Nanobody design against an IS110-like transposase domain

The target is a bacterial protein containing an IS110-like transposase N-terminal domain. The binder, a nanobody, sits on a largely nonpolar stretch of strands, the acidic and polar residues beside it, and the target's C-terminal tail.

Target sequence: MTTRQRSTSSSTDPPVRREVVLGVDTHGEVHVAAVVSLLGKVLGTESFPATAVGYRRLLVWARKLGTVRRAGVEGTGTFGGGLSRYLLAQQIQVFEVNRPL

Starting nanobody: QVQLVESGGGLVQTGDSLRLSCAASGRTSSIFKMGWFRQAPGKERELVAAIGRGGSYIYYADFAKGRFTISRDNAKNMLYLRMSSLKPEDTAVYYCAARGFGSITGDVGTVDYWGQGTQVTVSS

Co-folded model of the target and the binder:
Amino acid sequence: MTTRQRSTSSSTDPPVRREVVLGVDTHGEVHVAAVVSLLGKVLGTESFPATAVGYRRLLVWARKLGTVRRAGVEGTGTFGGGLSRYLLAQQIQVFEVNRPL
Amino acid sequence: QVQLVESGGGLVQTGDSLRLSCAASGRTSSIFKMGWFRQAPGKERELVAAIGRGGSYIYYADFAKGRFTISRDNAKNMLYLRMSSLKPEDTAVYYCAARGFGSITGDVGTVDYWGQGTQVTVSS
């Protein structure tokens, strides 16, 4: 028939979740995170402490909203450095968001 | 949707100070960066200052450094620009602007929301 008949036969695969992008506005004590669809819709926003526990909570929260492959982090060399290193260790691509507007 | 409303403009003398305010309403949790632009008659709109939601990012244009201070109150959804040592060259319509998190995957530098502007006139 057609080459478009590719299907997965695995019934044990997790439910398909949409890919999302994580955006983080950083501060010395608190990071504000948003999960954004590939079409630009903000699916949620939440604040987390700028601590190791906060980084874990942030990523757990983000993954509830979709598959996180990329994250835009403000200030990767300053307030966002700890978060950026954590995300990289979780094999998430980090890009810096530092344009004025 | 987000709405931005500026206030605080007016006529002042050279050397005076003036504080502009911008009230944000609507889906304000989606706002990432906010800032001020200005446009003088016959000139293009230019960025004055910008600030990130968390405060780690602050930008000033060269003409604003040392004279203008941008600040933000997230609890009140307010953006401010304190302008001091005003000069006739600062005469312009000042616009509040915001970029939402939704633009993080799109074109860099796109402003998502604009206010209607507030006139600042600095007489000599």

All structures and outcomes here come from computer prediction, with nothing measured in an assay. Numbering is sequential along each chain, not by an antibody scheme. Edits are always to the binder, and each variant is compared with the parent, the best design up to that point.

At the start, the binder's CDR2 hydrogen-bonds to target Asp25, Thr26 and His27. Its CDR3 lies over target Val21, Gly23, Ala34 and Val97, while framework and CDR2 side chains cradle Pro100 and Leu101 of the target's tail.

The first variant is S56T/Y57L, in CDR2. Binder Ser56 hydrogen-bonds to target Thr26 and rests on Phe79, while binder Tyr57 lies against target Glu74 and Pro100. In the model, the pair appears to impair binding. No reliable pose emerges. A branched threonine may crowd the hydrogen-bonding site, or leucine may be a poor substitute for a ring against proline.

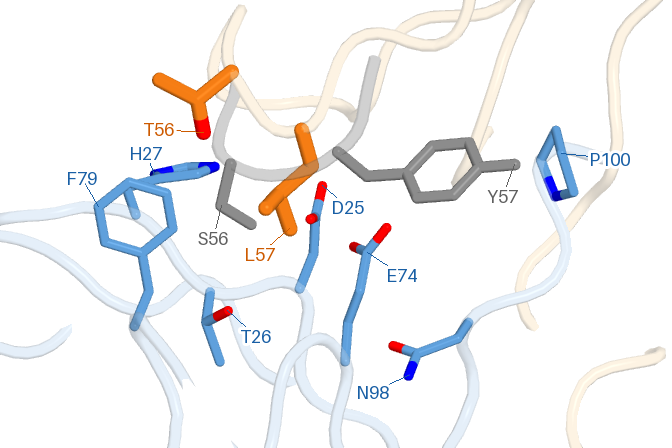
S56T/Y57L near target Thr26, Glu74, Phe79 and Pro100, with old side chains in gray, new ones in orange and target residues in blue. The close-ups each come from a single predicted structure, whose polar contacts are dashed; the text goes by what most predictions agree on, which may be fewer bonds.

G54L/I104L changes CDR2 and CDR3 together. Binder Gly54 makes backbone hydrogen bonds to target Asp25 and His27, and binder Ile104 touches target Gly23, Gly72 and Val97. The predicted outcome for engagement of the target is an improvement, and this becomes the parent. Leu54 keeps the Asp25 bond and spreads over target Asp25, Thr26, His27, Val30, His31 and Val32, while Leu104 retains only Val97. Binder Thr105 gains target Val36 and Leu38, and binder Gly109 loses its backbone bond to target Leu101. Covering surface that glycine left bare is a plausible source of the gain, though this variant cannot separate the edits.

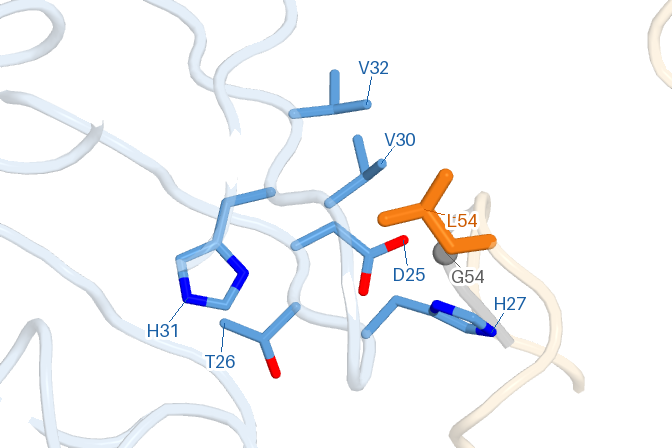
G54L with target Asp25, Thr26, His27, Val30, His31 and Val32.

F101L/G106W alters CDR3, where Phe101 sits on target Gly23 and Ala34 and binder Gly106 has no lasting contact. The pair is expected to weaken binding greatly, and the model cannot place the binder with confidence. Such small target residues leave a flat surface that a ring probably covers better than leucine does. Tryptophan in place of glycine could also distort the loop.

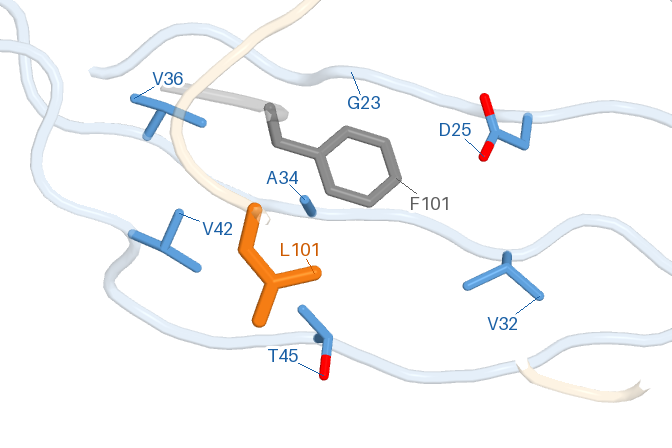
F101L with target Gly23, Ala34 and neighboring residues.

S30G removes a CDR1 side chain that touches target Val42. The substitution is roughly neutral with respect to predicted affinity, so the parent stays. Gly30 only grazes Val42, suggesting that this contact contributes little.

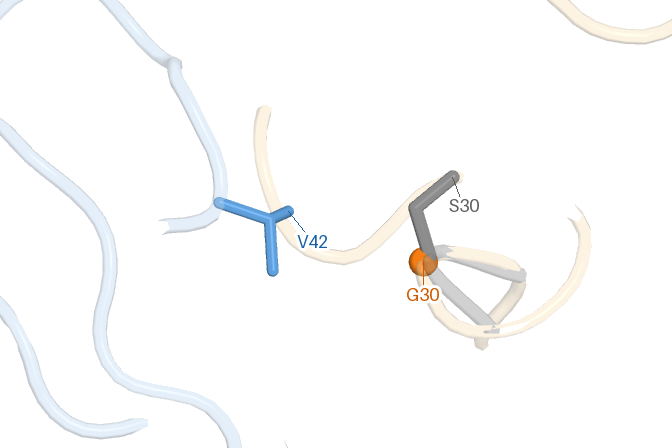
S30G beside target Val42.

F32Y adds a hydroxyl to the CDR1 ring that lies against target Asp25, Glu74 and Val97. It appears to impair modelled binding. Tyr32 keeps only Val97, while binder Arg53 stops packing against target Asp25 and binder Leu54 leaves target Thr26. A hydroxyl might seem a good partner for nearby acids, but here it probably lacks room and shifts both the ring and CDR2.

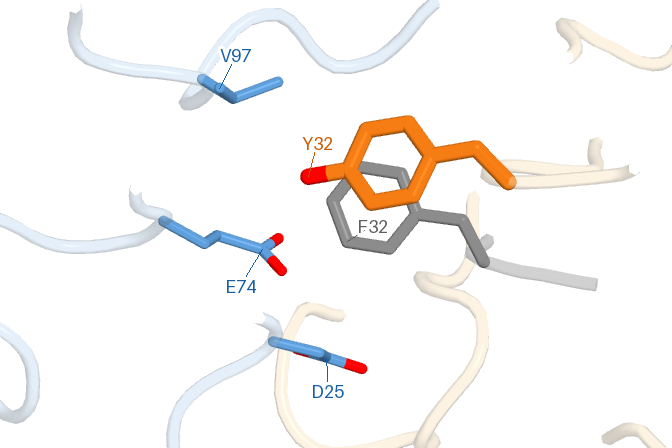
F32Y with target Asp25, Glu74 and Val97.

F32W/G106P enlarges the same ring and puts proline at the CDR3 glycine that has no stable target contact. The computed outcome is a large loss of engagement, with no dependable pose. A tight space around binder position 32 would fit both this result and the tyrosine one, but proline's restriction of the backbone could equally be responsible.

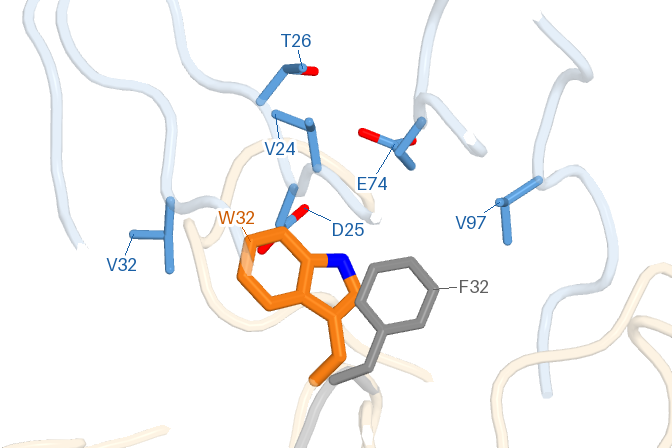
F32W laid onto the parent's pose, near target Asp25, Glu74 and Val97.

G102V adds a branched side chain in CDR3, where glycine just brushes target Val36, Gly40 and Val42. It is expected to weaken binding sharply, and the binder's position becomes uncertain. Although the surroundings are nonpolar, the loop may pass too close to admit a side chain, or may need a backbone shape that favors glycine.

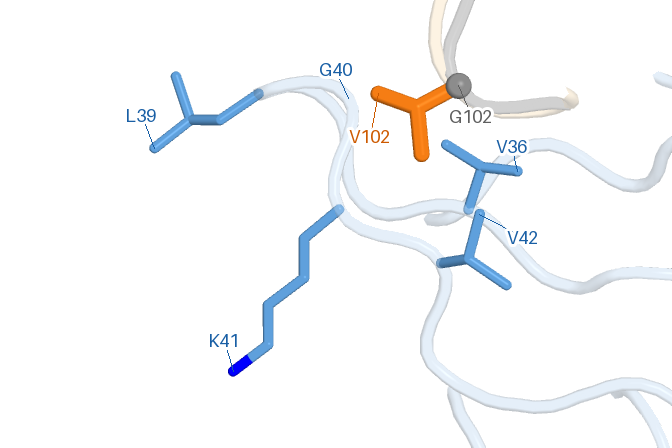
G102V laid onto the parent's pose, near target Val36, Gly40 and Val42.

G52Y/F101W enlarges CDR2 Gly52, which lightly touches target Asp25, and CDR3 Phe101, on target Gly23 and Ala34. The double substitution greatly reduces predicted affinity and yields no trustworthy pose. Tyrosine may crowd the approach of CDR2 to target Asp25, but this variant alone cannot show which edit is costly.

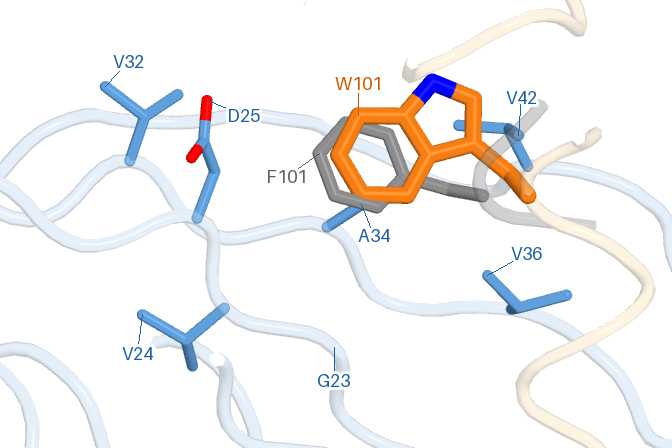
F101W with target Gly23, Val24, Asp25, Ala34 and neighboring residues.

V108H/G109E changes adjacent CDR3 residues. Both skim target Arg99, and Gly109 also skims target Leu101. The pair appears to improve predicted binding greatly and joins the parent. His108 has no persistent target contact, while Glu109 makes a backbone hydrogen bond to target Arg99. A negative charge near that arginine may help, as may a change in loop shape. No salt bridge is seen, however, and the contacts do not account for so large a gain.

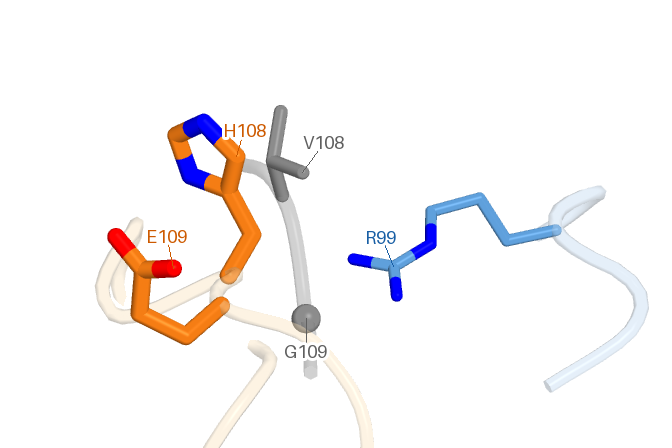
V108H/G109E near target Arg99, with the old binder laid onto the new pose.

G35R/L104M edits CDR1 Gly35, at the edge of contact with target Leu101, and CDR3 Leu104, which in this parent rests on target Gly23 and Val97. The predicted outcome for engagement is a large loss, without a settled pose. Arginine would bring bulk and charge to the nonpolar seat of the target's tail, though the more flexible methionine may also contribute.

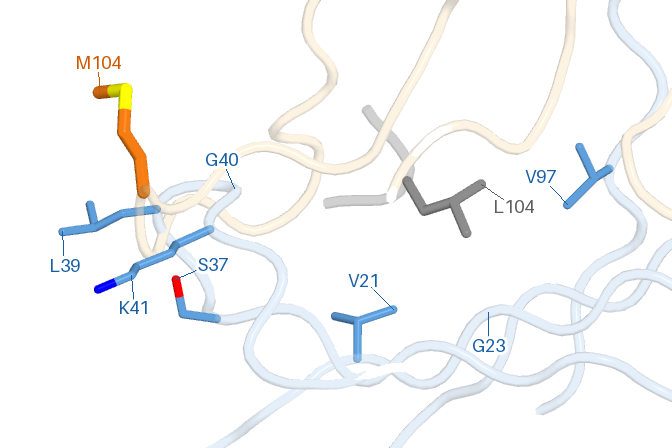
L104M laid onto the parent's pose, near target Val21, Gly23 and Val97.

L54I/T105I edits binder Leu54, on the target patch from Asp25 to Val32, and binder Thr105, on target Val21, Val36 and Leu38. It is expected to weaken binding. Ile105 keeps the same partners and binder Ser56 gains target His27, but Ile54 loses target Thr26, Val30 and His31. Branching nearer the backbone probably covers this patch less well, although the edits are not tested apart.

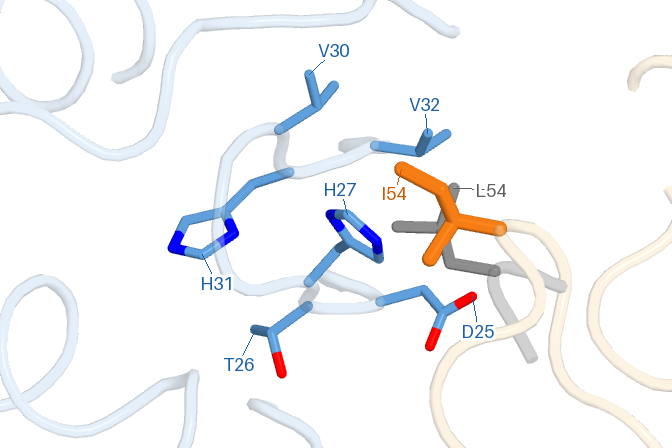
L54I with target Asp25, Thr26, His27, Val30, His31 and Val32.

Y59W enlarges a CDR2 ring that rests on target Pro100. The substitution leaves predicted affinity about the same and is not kept. Trp59 also rests on Pro100 and finds no new partner, so either ring seems sufficient.

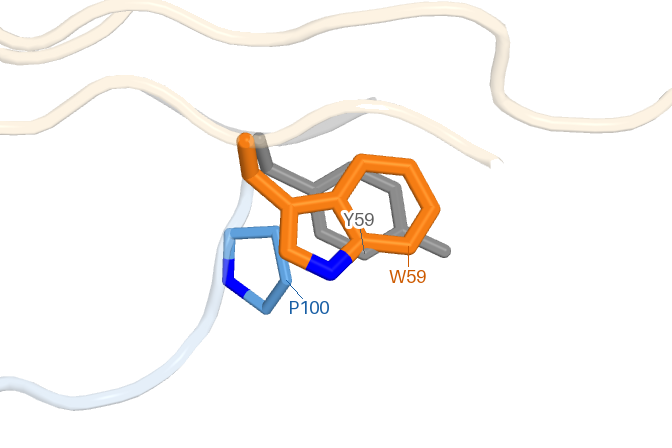
Y59W against target Pro100.

L54G/R99K removes the leucine from the Asp25 to Val32 patch and changes the binder's CDR3 Arg99, which touches target Leu101 and lies near the target's own Arg99. It appears to impair modelled binding severely. Lys99 keeps the Leu101 contact, but Gly54 retains only its backbone bond to target Asp25. Binder Ser30 and Arg53 lose target Val42 and Val32 respectively, and binder Ser56 loses its bond to the target Thr26 backbone. This suggests that the leucine both covers the patch and steadies CDR2.

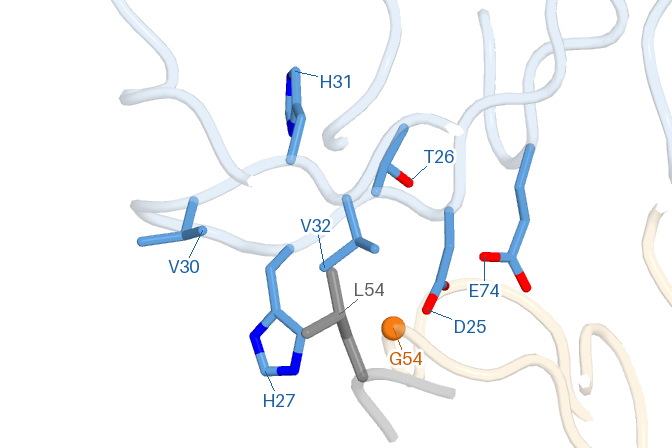
L54G with target Asp25, Thr26, His27, Val30, His31 and Val32.

K33R/L54M pairs another replacement of that leucine with an edit to CDR1 Lys33, which forms a salt bridge with target Glu74 and hydrogen-bonds to the target Arg99 backbone. The computed outcome for engagement is a loss. Arg33 keeps both interactions and adds bonds to the backbone of target Val97 and Pro100, while Met54 gives up target Thr26 and His31. Poorer coverage would fit the other replacements of Leu54, though arginine may carry its own cost despite the added bonds.

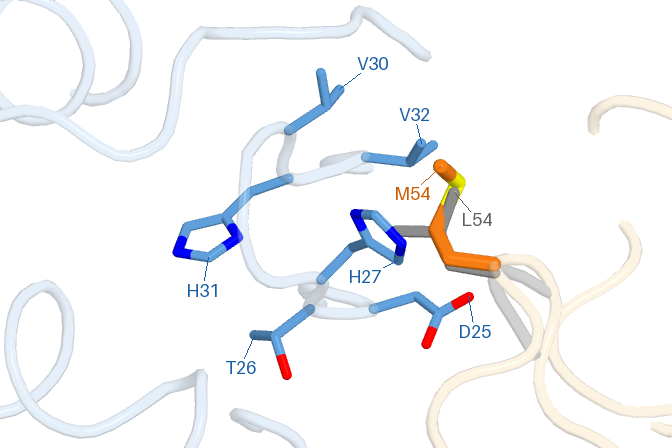
L54M with target Asp25, Thr26, His27, Val30, His31 and Val32.

F101W now comes alone, replacing the CDR3 phenylalanine over target Gly23 and Ala34. It is expected to improve binding and is carried forward. Trp101 keeps those partners and extends to target Val24 and Asp25, although binder Ser30 leaves target Val42 and binder Arg53 leaves target Val32. The broader ring probably covers the flat strand surface more fully. This points to G52Y as the likely problem in the earlier pair, with the caution that the parent has since changed.

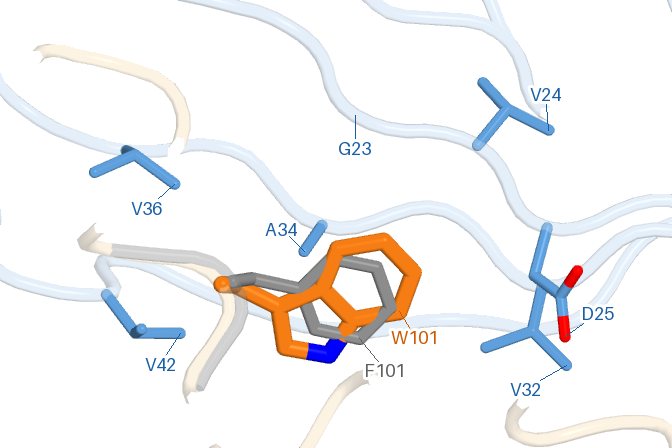
F101W with target Gly23, Val24, Asp25, Val32 and Ala34.

I31L/R99K edits CDR1 Ile31, which has no regular target contact, and binder Arg99, still on target Leu101 and near target Arg99. The pair is about neutral with respect to predicted affinity, and the parent stands. Leu31 remains out of contact, and Lys99 keeps Leu101 without the close approach of like charges. Lysine seems tolerated, which supports attributing the L54G/R99K loss mainly to the missing leucine.

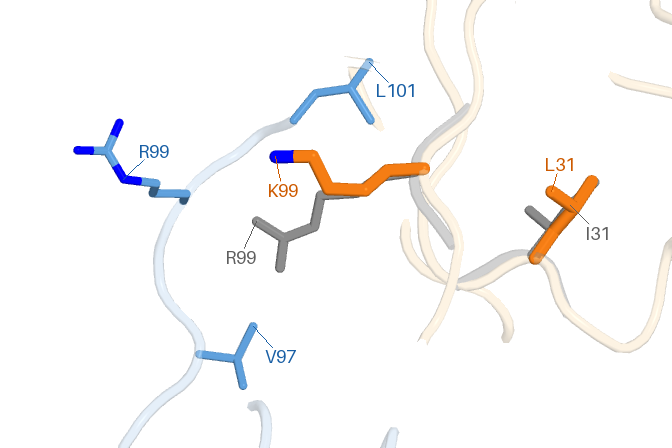
I31L/R99K with target Val97, Arg99 and Leu101.

A50M/G52D changes CDR2 Ala50, against target Pro100 and Leu101, and Gly52, which grazes target Asp25. In the prediction it appears to impair binding greatly. Met50 adds target Arg99, and Asp52 presses against the like charges of target Asp25 and Glu74. Some contacts form elsewhere, but binder Leu47 and Tyr57 both lose target Pro100. Charge repulsion is a likely cost, and crowding at position 52 would also fit the tyrosine variant. Methionine may additionally displace the target's tail.

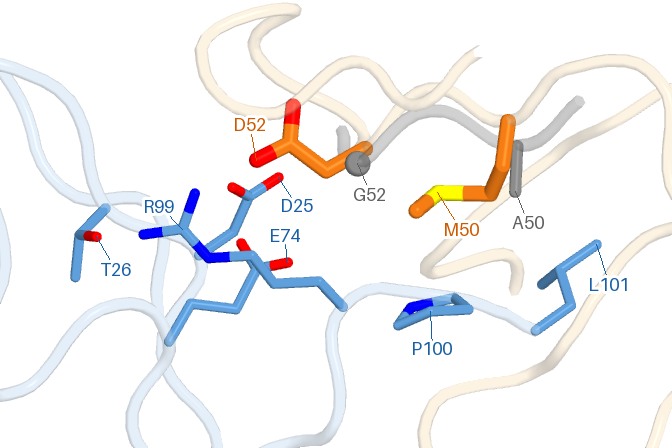
A50M/G52D with target Asp25, Glu74, Arg99, Pro100 and Leu101.

G102R puts a long, charged side chain at the CDR3 glycine that brushes target Val36, Gly40 and Val42. The predicted outcome for engagement is a large loss. Arg102 contacts only target Gly40. Since valine also fares badly, the limitation is probably space or backbone geometry more than charge.

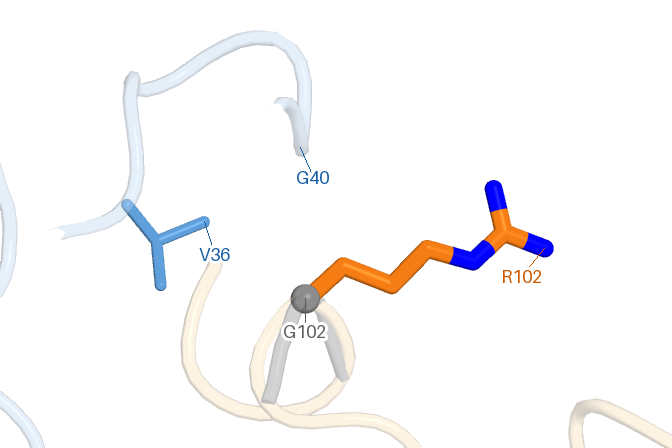
G102R beside target Val36 and Gly40.

The best design overall carries G54L/F101W/I104L/V108H/G109E. It has a confidently modelled interface and is predicted to bind far better than the starting nanobody. In its model the Glu109 hydrogen bond is no longer evident, while binder Thr110 and Val111 touch target Arg99 and Leu101 respectively.

Final nanobody: QVQLVESGGGLVQTGDSLRLSCAASGRTSSIFKMGWFRQAPGKERELVAAIGRLGSYIYYADFAKGRFTISRDNAKNMLYLRMSSLKPEDTAVYYCAARGWGSLTGDHETVDYWGQGTQVTVSS

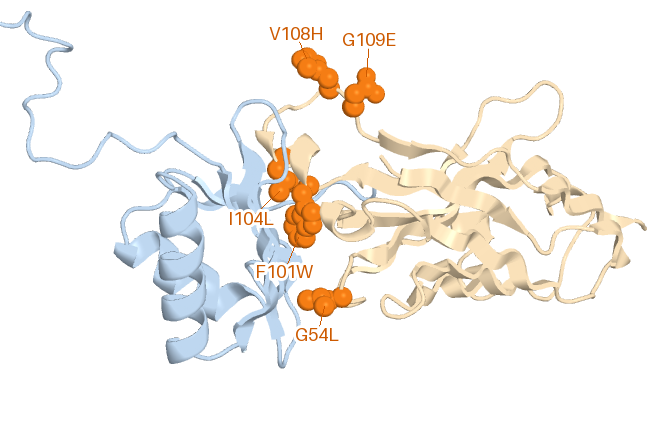
The final complex, with the target in pale blue, the binder in pale orange and side chains that differ from the start as orange spheres.

For this target, the predictions favor well-fitted nonpolar side chains on the strand surface: leucine at binder position 54 over target Asp25 to Val32, tryptophan at 101 over target Gly23 and Ala34, and phenylalanine at 32 against target Asp25 and Val97. They support keeping binder Lys33 paired with target Glu74 and binder Ser56 bonded to target Thr26, though both are edited only in pairs. The target's Pro100 and Leu101 sit among binder Phe37, Leu47, Ala50, Tyr57 and an aromatic residue at 59. Binder His108 and Glu109 are favored together, for reasons that remain unclear, while positions 30, 31 and 99 seem to tolerate modest changes.

The predictions argue against replacing binder Gly102 or adding a hydroxyl to binder Phe32. On the less direct evidence of paired edits, they also favor keeping the binder's glycines at 35, 52 and 106, and avoiding an acidic side chain beside target Asp25 and Glu74.